# A nanobody against copper resistance protein CopC

The starting design was a nanobody (VHH) that sat against CopC, a copper resistance protein from Hyphomicrobiales, using its three CDR loops and one face of its framework. All structures and effects on binding described here were computed, not measured.

Target sequence: MQRLLLIALAALTFTTAEATAHAHLKVSSPAAEATVPVAPTEVTITFTEALEGNLSRISIKDGAGTPVDGGDTHVVAGGDNKTLAVSVKGLAAGTYRVDWSAASVDTHKTTGSFQFTIKP

Starting nanobody: EVQLVESGGGLVQTGGSLRLSCTASGSISSFRSMGWYRQVPGTQYELVAGIISSGGTIYEDSVKGRFTISRDNAKNTLYLQMNSLKPEDTGMYYCAGLLFGSTRRSWGQGTQVTVSS

This is the structural model for those sequences.
């Protein structure tokens, strides 16, 4: 009868909560690789996990590599803390590179990039 | 409004050390997270190191192992110990924090770090 205790102990080793809450890009506005008819006034990215907004960043550069974002990356208020936003102003037609760094609430960092294009 | 004031910047030779301090006008436990950022003129700022209220830390890869972020709640002060400094570490260093309940960072005025070859 005591042999069942050894099996239960081995099963506990599979329940280690090594849930590394890495934030992954779920959706963005503009969408990744989209061509849009009108220049946006902000860029948003929604992630799979809640973020530390102070430790996260969206950086946007034009085709010449010139920064065009407002440097004001923040978590969107009134939600689940999964959406970052940054302002942009006066974007001309062209292709833009978005680089992002997302720090999850447990301090795991993920990075990625995408592009979007504004029609002439 | 909580004010943040940085100090400890200066001119140092490659391989040297500096310790930056950031003193808050209120309790630093009111910040959900705090961090050190740097900016080279003509570029955007970048996060150097961050700390959250539970004590977890995050570092940029280029400073990992050389820089240490820490805080002293009794002194309402955030620190950045910078060792093995390189010319690439030159820039204006800012302390910033996000208060609980806020969506926007509180920023200091910055302190200049210059690393000569």
């Amino acid at each position: 009868m005591q042999r069942l205790l050894l099996i239960a102990l081995a099963a506990l080793t599979f329940t280690t909560a090594e849930a590394t809450a890495h934030a992954h890009l779920k959706v963005s506005s503009p969408a990744a690789e989209a061509t849009v008819p009108v220049a946006p006034t902000e860029v948003t990215i929604t992630f799979t996990e809640a973020l530390e907004g102070n430790l996260s960043r969206i950086s946007i550069k034009d085709g010449a590599g010139t920064p065009v974002d407002g440097g004001d990356t923040h978590v969107v208020a009134g939600g689940d803390n999964k959406t970052l936003a940054v302002s942009v102003k006066g974007l001309a037609a062209g292709t833009y590179r978005v680089d992002w760094s997302a720090a999850s609430v447990d301090t795991h960092k993920t990075t990625g990039s995408f592009q979007f294009t504004i029609k002439p | 409004e909580v004010q943040l004031v940085e100090s400890g910047g200066g001119l140092v030779q490659t391989g040297g050390s500096l310790r930056l301090s950031c003193t808050a006008s209120g309790s630093i436990s009111s910040f959900r997270s705090m961090g050190w950022y740097r900016q080279v003129p003509g570029t955007q700022y970048e996060l150097v190191a961050g700390i959250i209220s539970s004590g977890g830390t995050i570092y940029e890869d280029s400073v990992k192992g050389r820089f240490t972020i820490s805080r002293d709640n009794a002194k309402n002060t955030l620190y950045l110990q910078m060792n093995s400094l390189k010319p690439e570490d030159t820039g204006m260093y800012y302390c910033a924090g996000l208060l609980f309940g806020s969506t926007r960072r509180s920023w200091g005025q910055g302190t200049q770090v210059t690393v000569s070859s």

Residues are numbered sequentially along each chain, without an antibody numbering scheme.

The nanobody's Ser33, Tyr37 and Arg105 hydrogen-bonded to Asn54 in a CopC loop, and its Leu98 rested against that same residue. Nearby, binder Arg32 formed a salt bridge with target Glu52, while binder Leu47 and Ile58 covered target Leu55. From the framework, Gln44 and Tyr45 reached CopC's Arg57, and Glu60 paired with its Lys109.

Each candidate was built on, and compared with, the best design so far, called the reference. Mutations always refer to the nanobody.

## The target loop from Glu52 to Leu55

Mutating leucine 98 to isoleucine in CDR3 gave a candidate that ranked worse. Leucine had lain against target Asn54, and isoleucine touched both Asn54 and Gly53. However, binder Ser33 lost its hydrogen bond to Asn54, and binder Arg32 stopped packing against target Glu52. Branching closer to the backbone may have unsettled the fit around this loop.

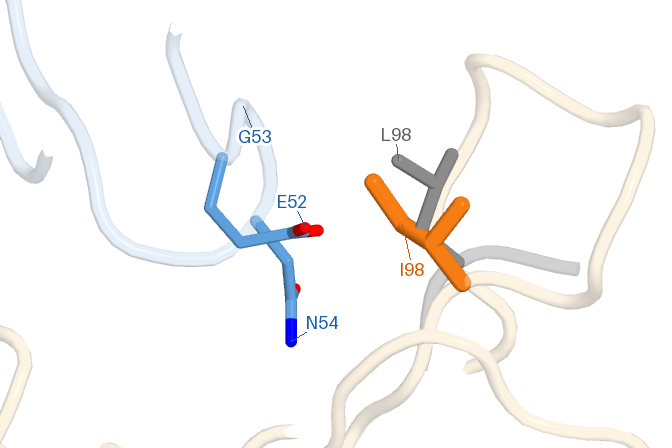
Leucine 98 to isoleucine beside target Glu52, Gly53 and Asn54; close-ups show the old side chain in gray, the new one in orange and target residues in blue. These views use one predicted model apiece and draw its polar contacts as dashes; the discussion ignores those that don't recur across predictions.

Arginine 32 to methionine, together with serine 33 to alanine, was predicted to diminish binding greatly. The candidate could not be placed reliably on CopC. Methionine lacks the charge that had paired with target Glu52, and alanine has no hydroxyl to offer target Asn54, so either CDR1 mutation could have been responsible.

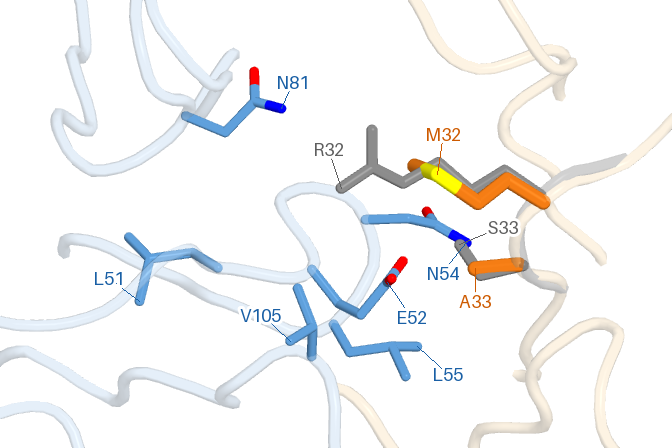
Arginine 32 to methionine and serine 33 to alanine, laid onto the reference pose near target Glu52 and Asn54.

With glycine 50 mutated to arginine, the modelled interface deteriorated sharply. This CDR2 glycine had only grazed target Leu55, and the candidate had no dependable binding pose. A long, charged side chain probably found no room beside that hydrophobic residue.

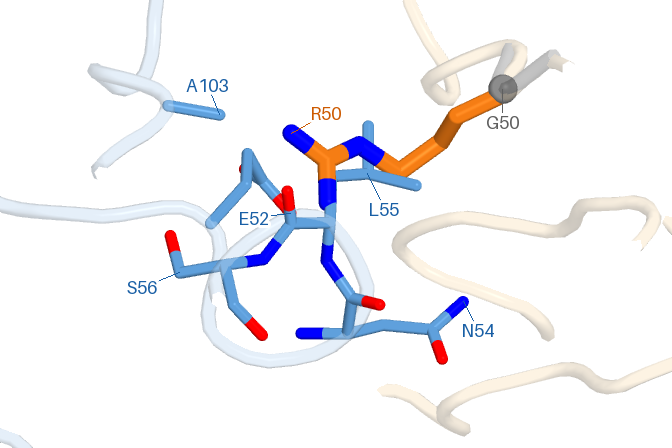
Glycine 50 to arginine, overlaid on the reference pose by target Asn54 and Leu55.

The candidate combining isoleucine 52 to alanine with serine 102 to glycine ranked far better. Isoleucine had leaned on target Glu52 and Thr107, whereas alanine kept only Glu52. Position 102 made no lasting contact in either form. In CDR3, Thr103 gained packing and a main-chain hydrogen bond with target Val75, and Ala96 gained a backbone hydrogen bond to target Asn54. Binder Arg32's packing on Glu52 and Ser33's earlier bond to Asn54 were lost.

Less bulk in CDR2 or more freedom in CDR3 may have let the nanobody settle differently, but the two effects could not be separated. Both mutations were carried into the new reference.

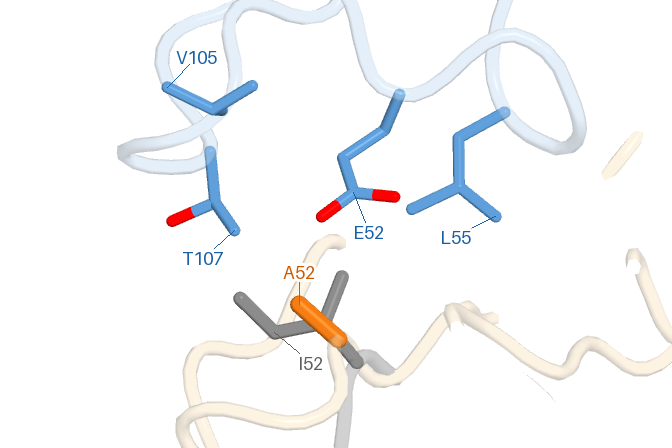
Isoleucine 52 to alanine, with target Glu52, Leu55, Val105 and Thr107.

## CDR3 and CDR1 around Asn54

On this background, leucine 98 to isoleucine ranked far worse. Both side chains lay against target Gly53 and Asn54, but backbone hydrogen bonds disappeared between binder Ser33 and Asn54 and between binder Thr103 and target Val75. As before, the cost seemed to lie in disturbing the neighbours.

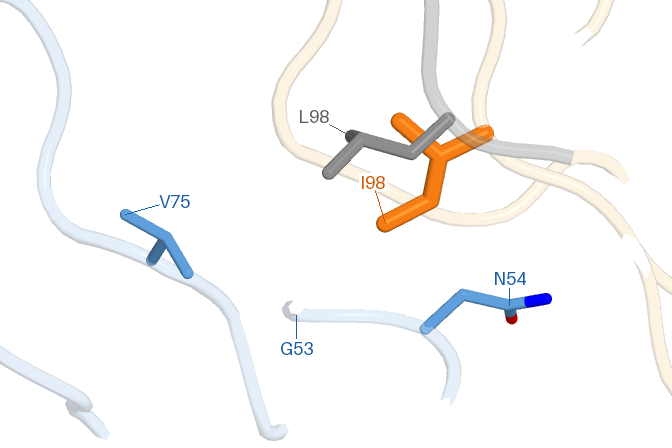
Leucine 98 to isoleucine among target Gly53, Asn54 and Val75.

Alanine 96 to serine was predicted to diminish binding severely. Alanine had bonded to target Asn54 through its backbone, which serine could in principle also do, yet no trustworthy pose emerged. The contacts did not explain this, although a hydroxyl may be hard to accommodate at the base of CDR3.

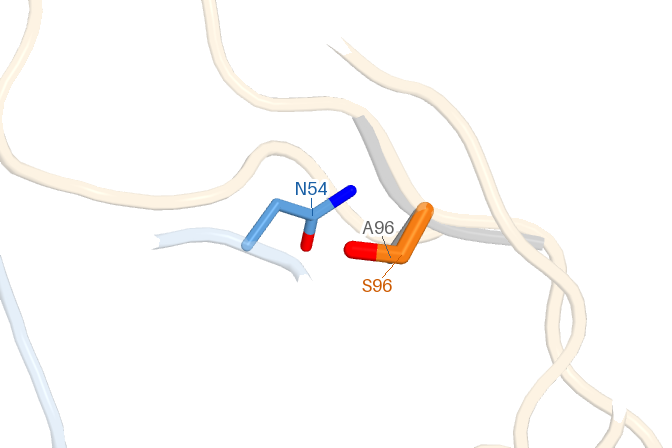
Alanine 96 to serine, placed on the reference pose next to target Asn54.

When arginine 32 to leucine was paired with alanine 96 to valine, the modelled interface deteriorated greatly. Leucine gave up the salt bridge to target Glu52 and found no stable partner, while valine merely brushed Asn54 in place of the backbone bond. Hydrogen bonds from binder Ser33, Tyr37 and Tyr45 to target Glu52, Asn54 and Gly71, respectively, also went. New packing of binder Gln44 on target Lys61 and Tyr45 on target Arg57 evidently did not compensate. Neither mutation could be blamed alone.

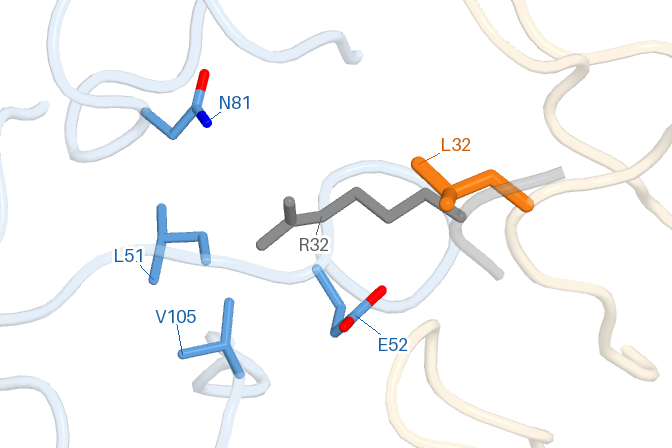
Arginine 32 to leucine, with target Leu51, Glu52, Asn81 and Val105.

## Contacts near Thr107 and Asn54

Changing isoleucine 58 to glycine produced a candidate that ranked far worse. The CDR2 isoleucine had rested on target Thr107, and without it the nanobody had no well-defined placement. Glycine presumably left that surface uncovered and may also have loosened the binder's own strand.

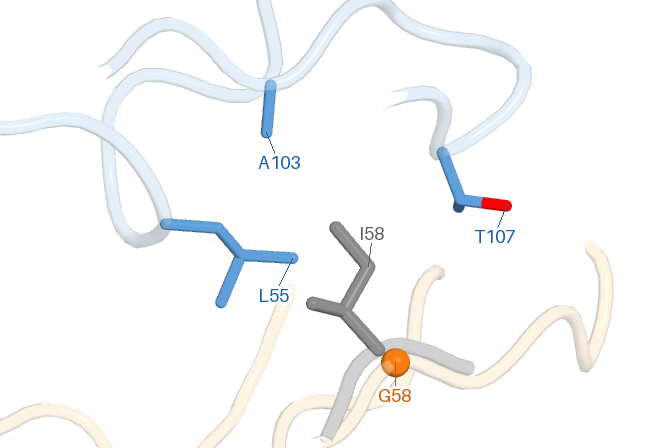
Isoleucine 58 to glycine, superposed on the reference pose by target Leu55, Ala103 and Thr107.

Leucine 98 to glycine was predicted to diminish binding. Where leucine had covered target Gly53 and Asn54, glycine scarcely reached Asn54. Binder Ser33 picked up contact with target Leu55, but the hydrogen bonds from binder Ala96 to Asn54 and Tyr45 to target Gly71 were lost, as was binder Ala52's contact with target Glu52. Together with the isoleucine results, this suggested that both the bulk and the shape of leucine mattered.

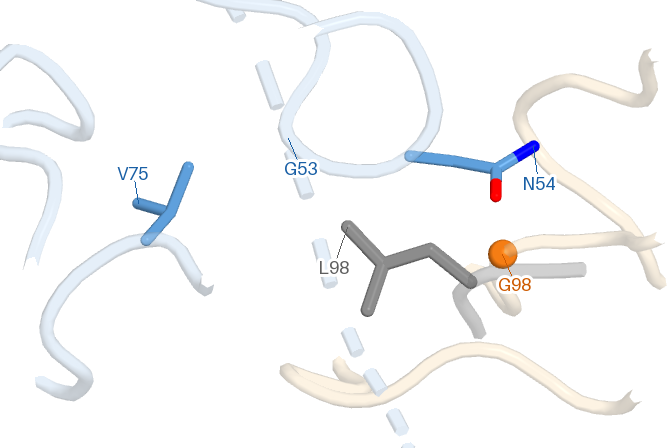
Leucine 98 to glycine near target Gly53, Asn54 and Val75.

## CDR2 and CDR1 around Glu52

Alanine 52 to asparagine improved the modelled interface. Asparagine kept alanine's contact with target Glu52 and added a hydrogen bond to the backbone of target Val105, although binder Ser33 lost its bond to Glu52. A short amide appeared to have the right reach for a main-chain partner that a methyl group could not use. This candidate became the reference.

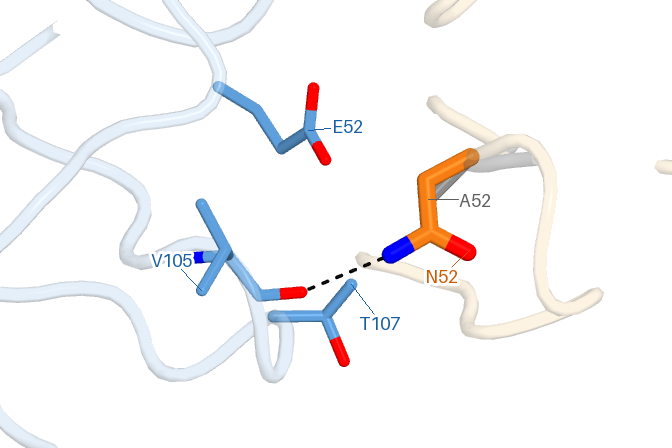
Alanine 52 to asparagine beside target Glu52, Val105 and Thr107.

Arginine 32 to glycine ranked far worse. Arginine had formed a salt bridge with target Glu52 and a hydrogen bond to the backbone of target Leu51, and no reliable pose was found without it. With no accompanying mutation, this candidate pointed to Arg32 itself as a likely anchor, in keeping with the methionine and leucine candidates.

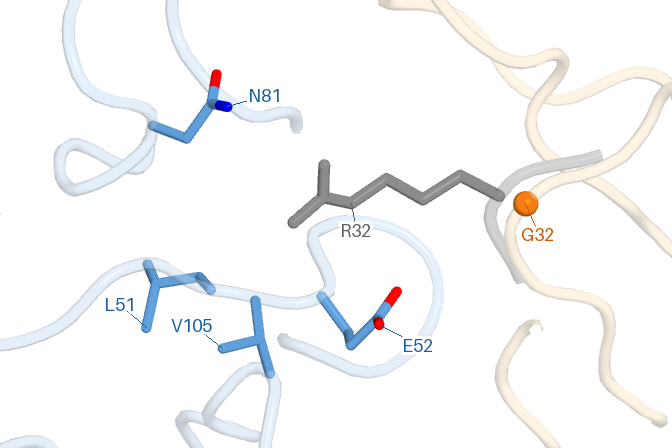
Arginine 32 to glycine, with target Leu51, Glu52, Asn81 and Val105.

A large drop in binding was predicted for glycine 35 to tyrosine. The glycine had sat just within reach of target Asn54, and the candidate's placement became uncertain. An aromatic ring probably crowded the space that this target loop occupied.

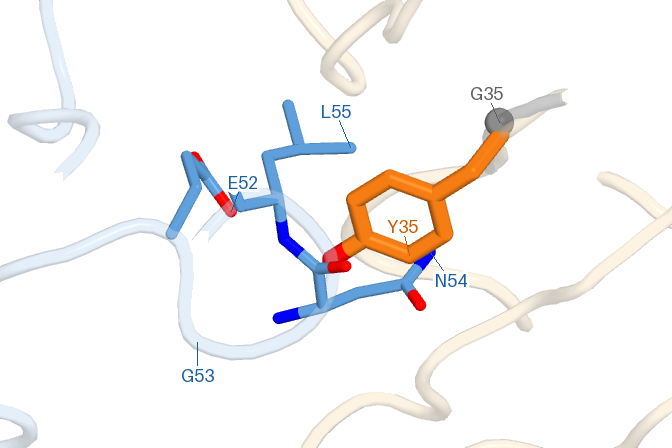
Glycine 35 to tyrosine, laid onto the reference pose beside target Glu52, Gly53, Asn54 and Leu55.

## The Val105 to Lys109 stretch and the neighbouring loop

Isoleucine 58 to lysine, combined with leucine 98 to tyrosine, made the modelled interface deteriorate badly. Isoleucine had packed against target Leu55 and Lys109, and leucine against target Asn54, but the pair of replacements gave no credible pose. Lysine would bring like charge near Lys109, and tyrosine could be too large beside Asn54. Either or both might account for the result.

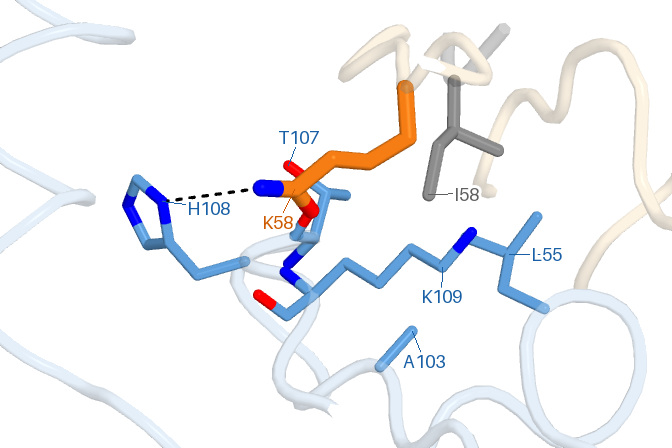
Isoleucine 58 to lysine, with target Leu55, Thr107 and Lys109.

The asparagine 52 to arginine candidate ranked far worse. Arginine spread over target Glu52, Val105 and Thr107, but it lost the hydrogen bond to Val105 and formed no salt bridge with Glu52. Binder Arg32 and Ser33 made more contact with Glu52, while Ser33 lost its backbone bond to target Asn54. The extra bulk seemed to shift the fit, so touching more of the target brought no benefit.

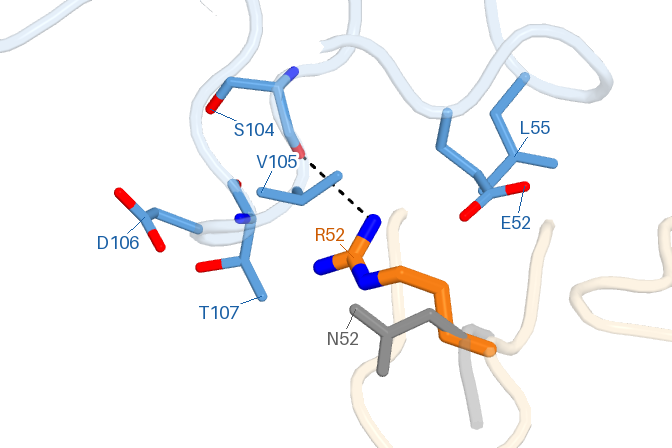
Asparagine 52 to arginine near target Glu52, Val105 and Thr107.

## The surroundings of Asn54

Alanine 96 to glycine was predicted to diminish binding substantially. Both residues made only marginal contact with target Asn54, and the one loss was binder Gln44's packing on target Arg57, which hardly explained so large an effect. Since serine also fared poorly, alanine's methyl group may have been a close fit that supported the base of CDR3.

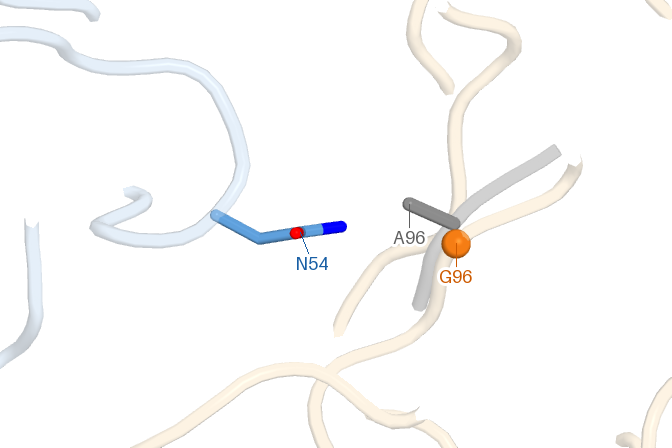
Alanine 96 to glycine next to target Asn54.

Tyrosine 59 to lysine with glycine 97 to serine ranked worse. Before and after, position 59 only skimmed target Lys109 and position 97 only skimmed target Asn54. Binder Ser33, however, lost its backbone hydrogen bond to Asn54. An indirect shift was plausible, though it could not be assigned to either mutation.

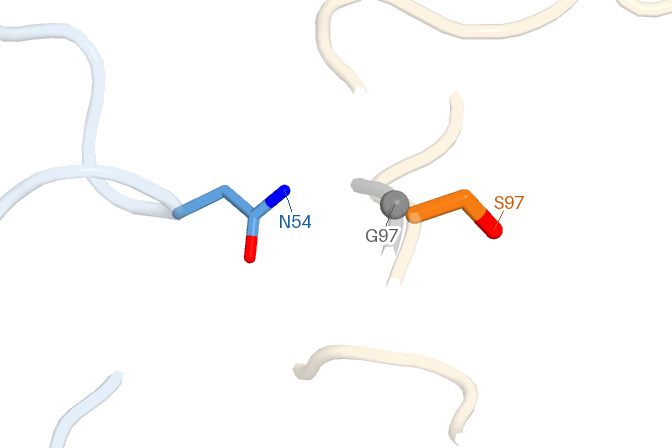
Glycine 97 to serine beside target Asn54.

For serine 33 to asparagine plus tyrosine 59 to histidine, the modelled interface deteriorated steeply. Serine had made the backbone bond to target Asn54, whereas tyrosine had been at the fringe of target Lys109. The candidate yielded no convincing pose. Crowding by the larger asparagine was one possible cause, but the histidine could not be excluded.

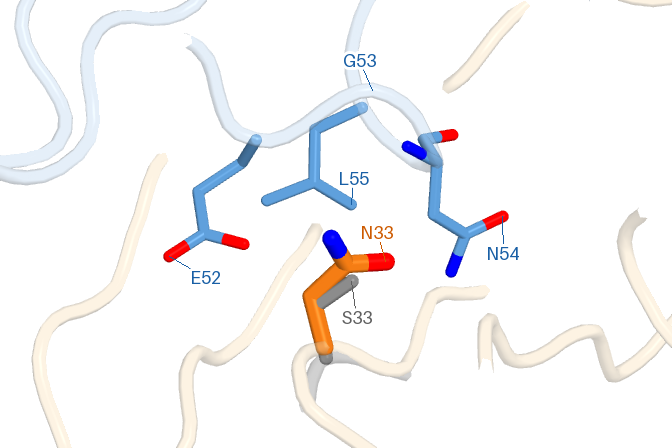
Serine 33 to asparagine, overlaid on the reference pose by target Glu52, Gly53, Asn54 and Leu55.

Threonine 57 to serine, made alongside arginine 105 to proline, ranked far worse. Position 57 stayed in faint contact with target Thr107. Arginine had hydrogen-bonded to target Asn54 and to the backbone of Gly53, Asn54, Ser56 and Thr73, while proline, which has no donor, only rested against Asn54. Binder Tyr37 also lost a bond to Asn54. The missing arginine network was the likelier cause, although that mutation was not tested alone.

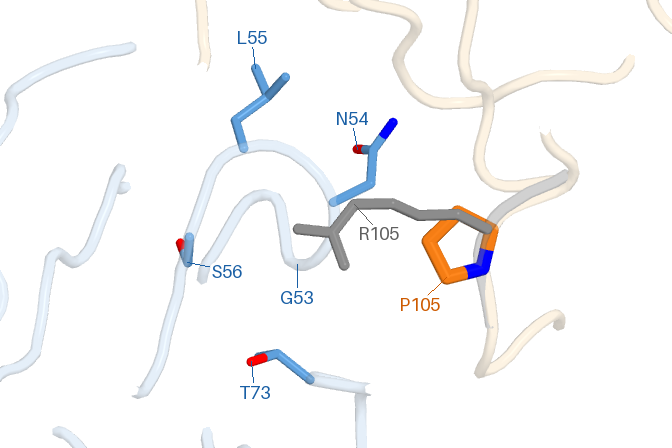
Arginine 105 to proline among target Gly53, Asn54, Leu55, Ser56 and Thr73.

## The resulting complex

The best design overall carried isoleucine 52 to asparagine, reached by way of alanine, and serine 102 to glycine. It ranked far better than the start, and its interface was predicted with confidence.

Final nanobody: EVQLVESGGGLVQTGGSLRLSCTASGSISSFRSMGWYRQVPGTQYELVAGINSSGGTIYEDSVKGRFTISRDNAKNTLYLQMNSLKPEDTGMYYCAGLLFGGTRRSWGQGTQVTVSS

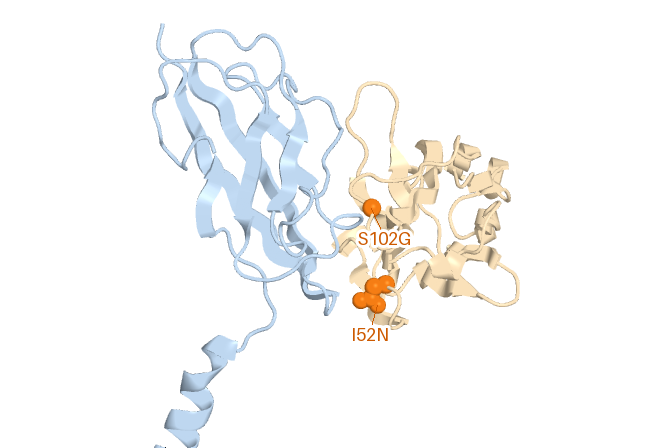
The whole final complex, with CopC in pale blue, the nanobody in pale orange and side chains that differ from the start as orange spheres.

## What CopC asks of a binder

The predictions favored a close fit around target Asn54, with hydrogen bonds from binder Tyr37, Arg105 and the Ser33 backbone, and packing from Leu98. They also favored arginine at binder position 32 opposite target Glu52, a short amide at 52 to reach the target's Val105 backbone, and a hydrophobic isoleucine at 58 against target Leu55 and Lys109.

Other contacts extended the modelled interface but were never tested by mutation. Binder Thr103 paired with target Val75, Arg104 engaged target Asp72 and His74, and framework Gln44, Tyr45 and Leu47 held the target surface around Leu55, Arg57, Asp69 and Gly71.

The predictions disfavored large side chains in place of binder Gly35, Gly50 or Asn52, even small changes to Ala96 or Leu98, and removal of the Arg32 or Ile58 side chain. Candidates that kept the hydrogen bonds around target Asn54 and used short side chains to reach its neighbours were a better prospect than those that simply added contact.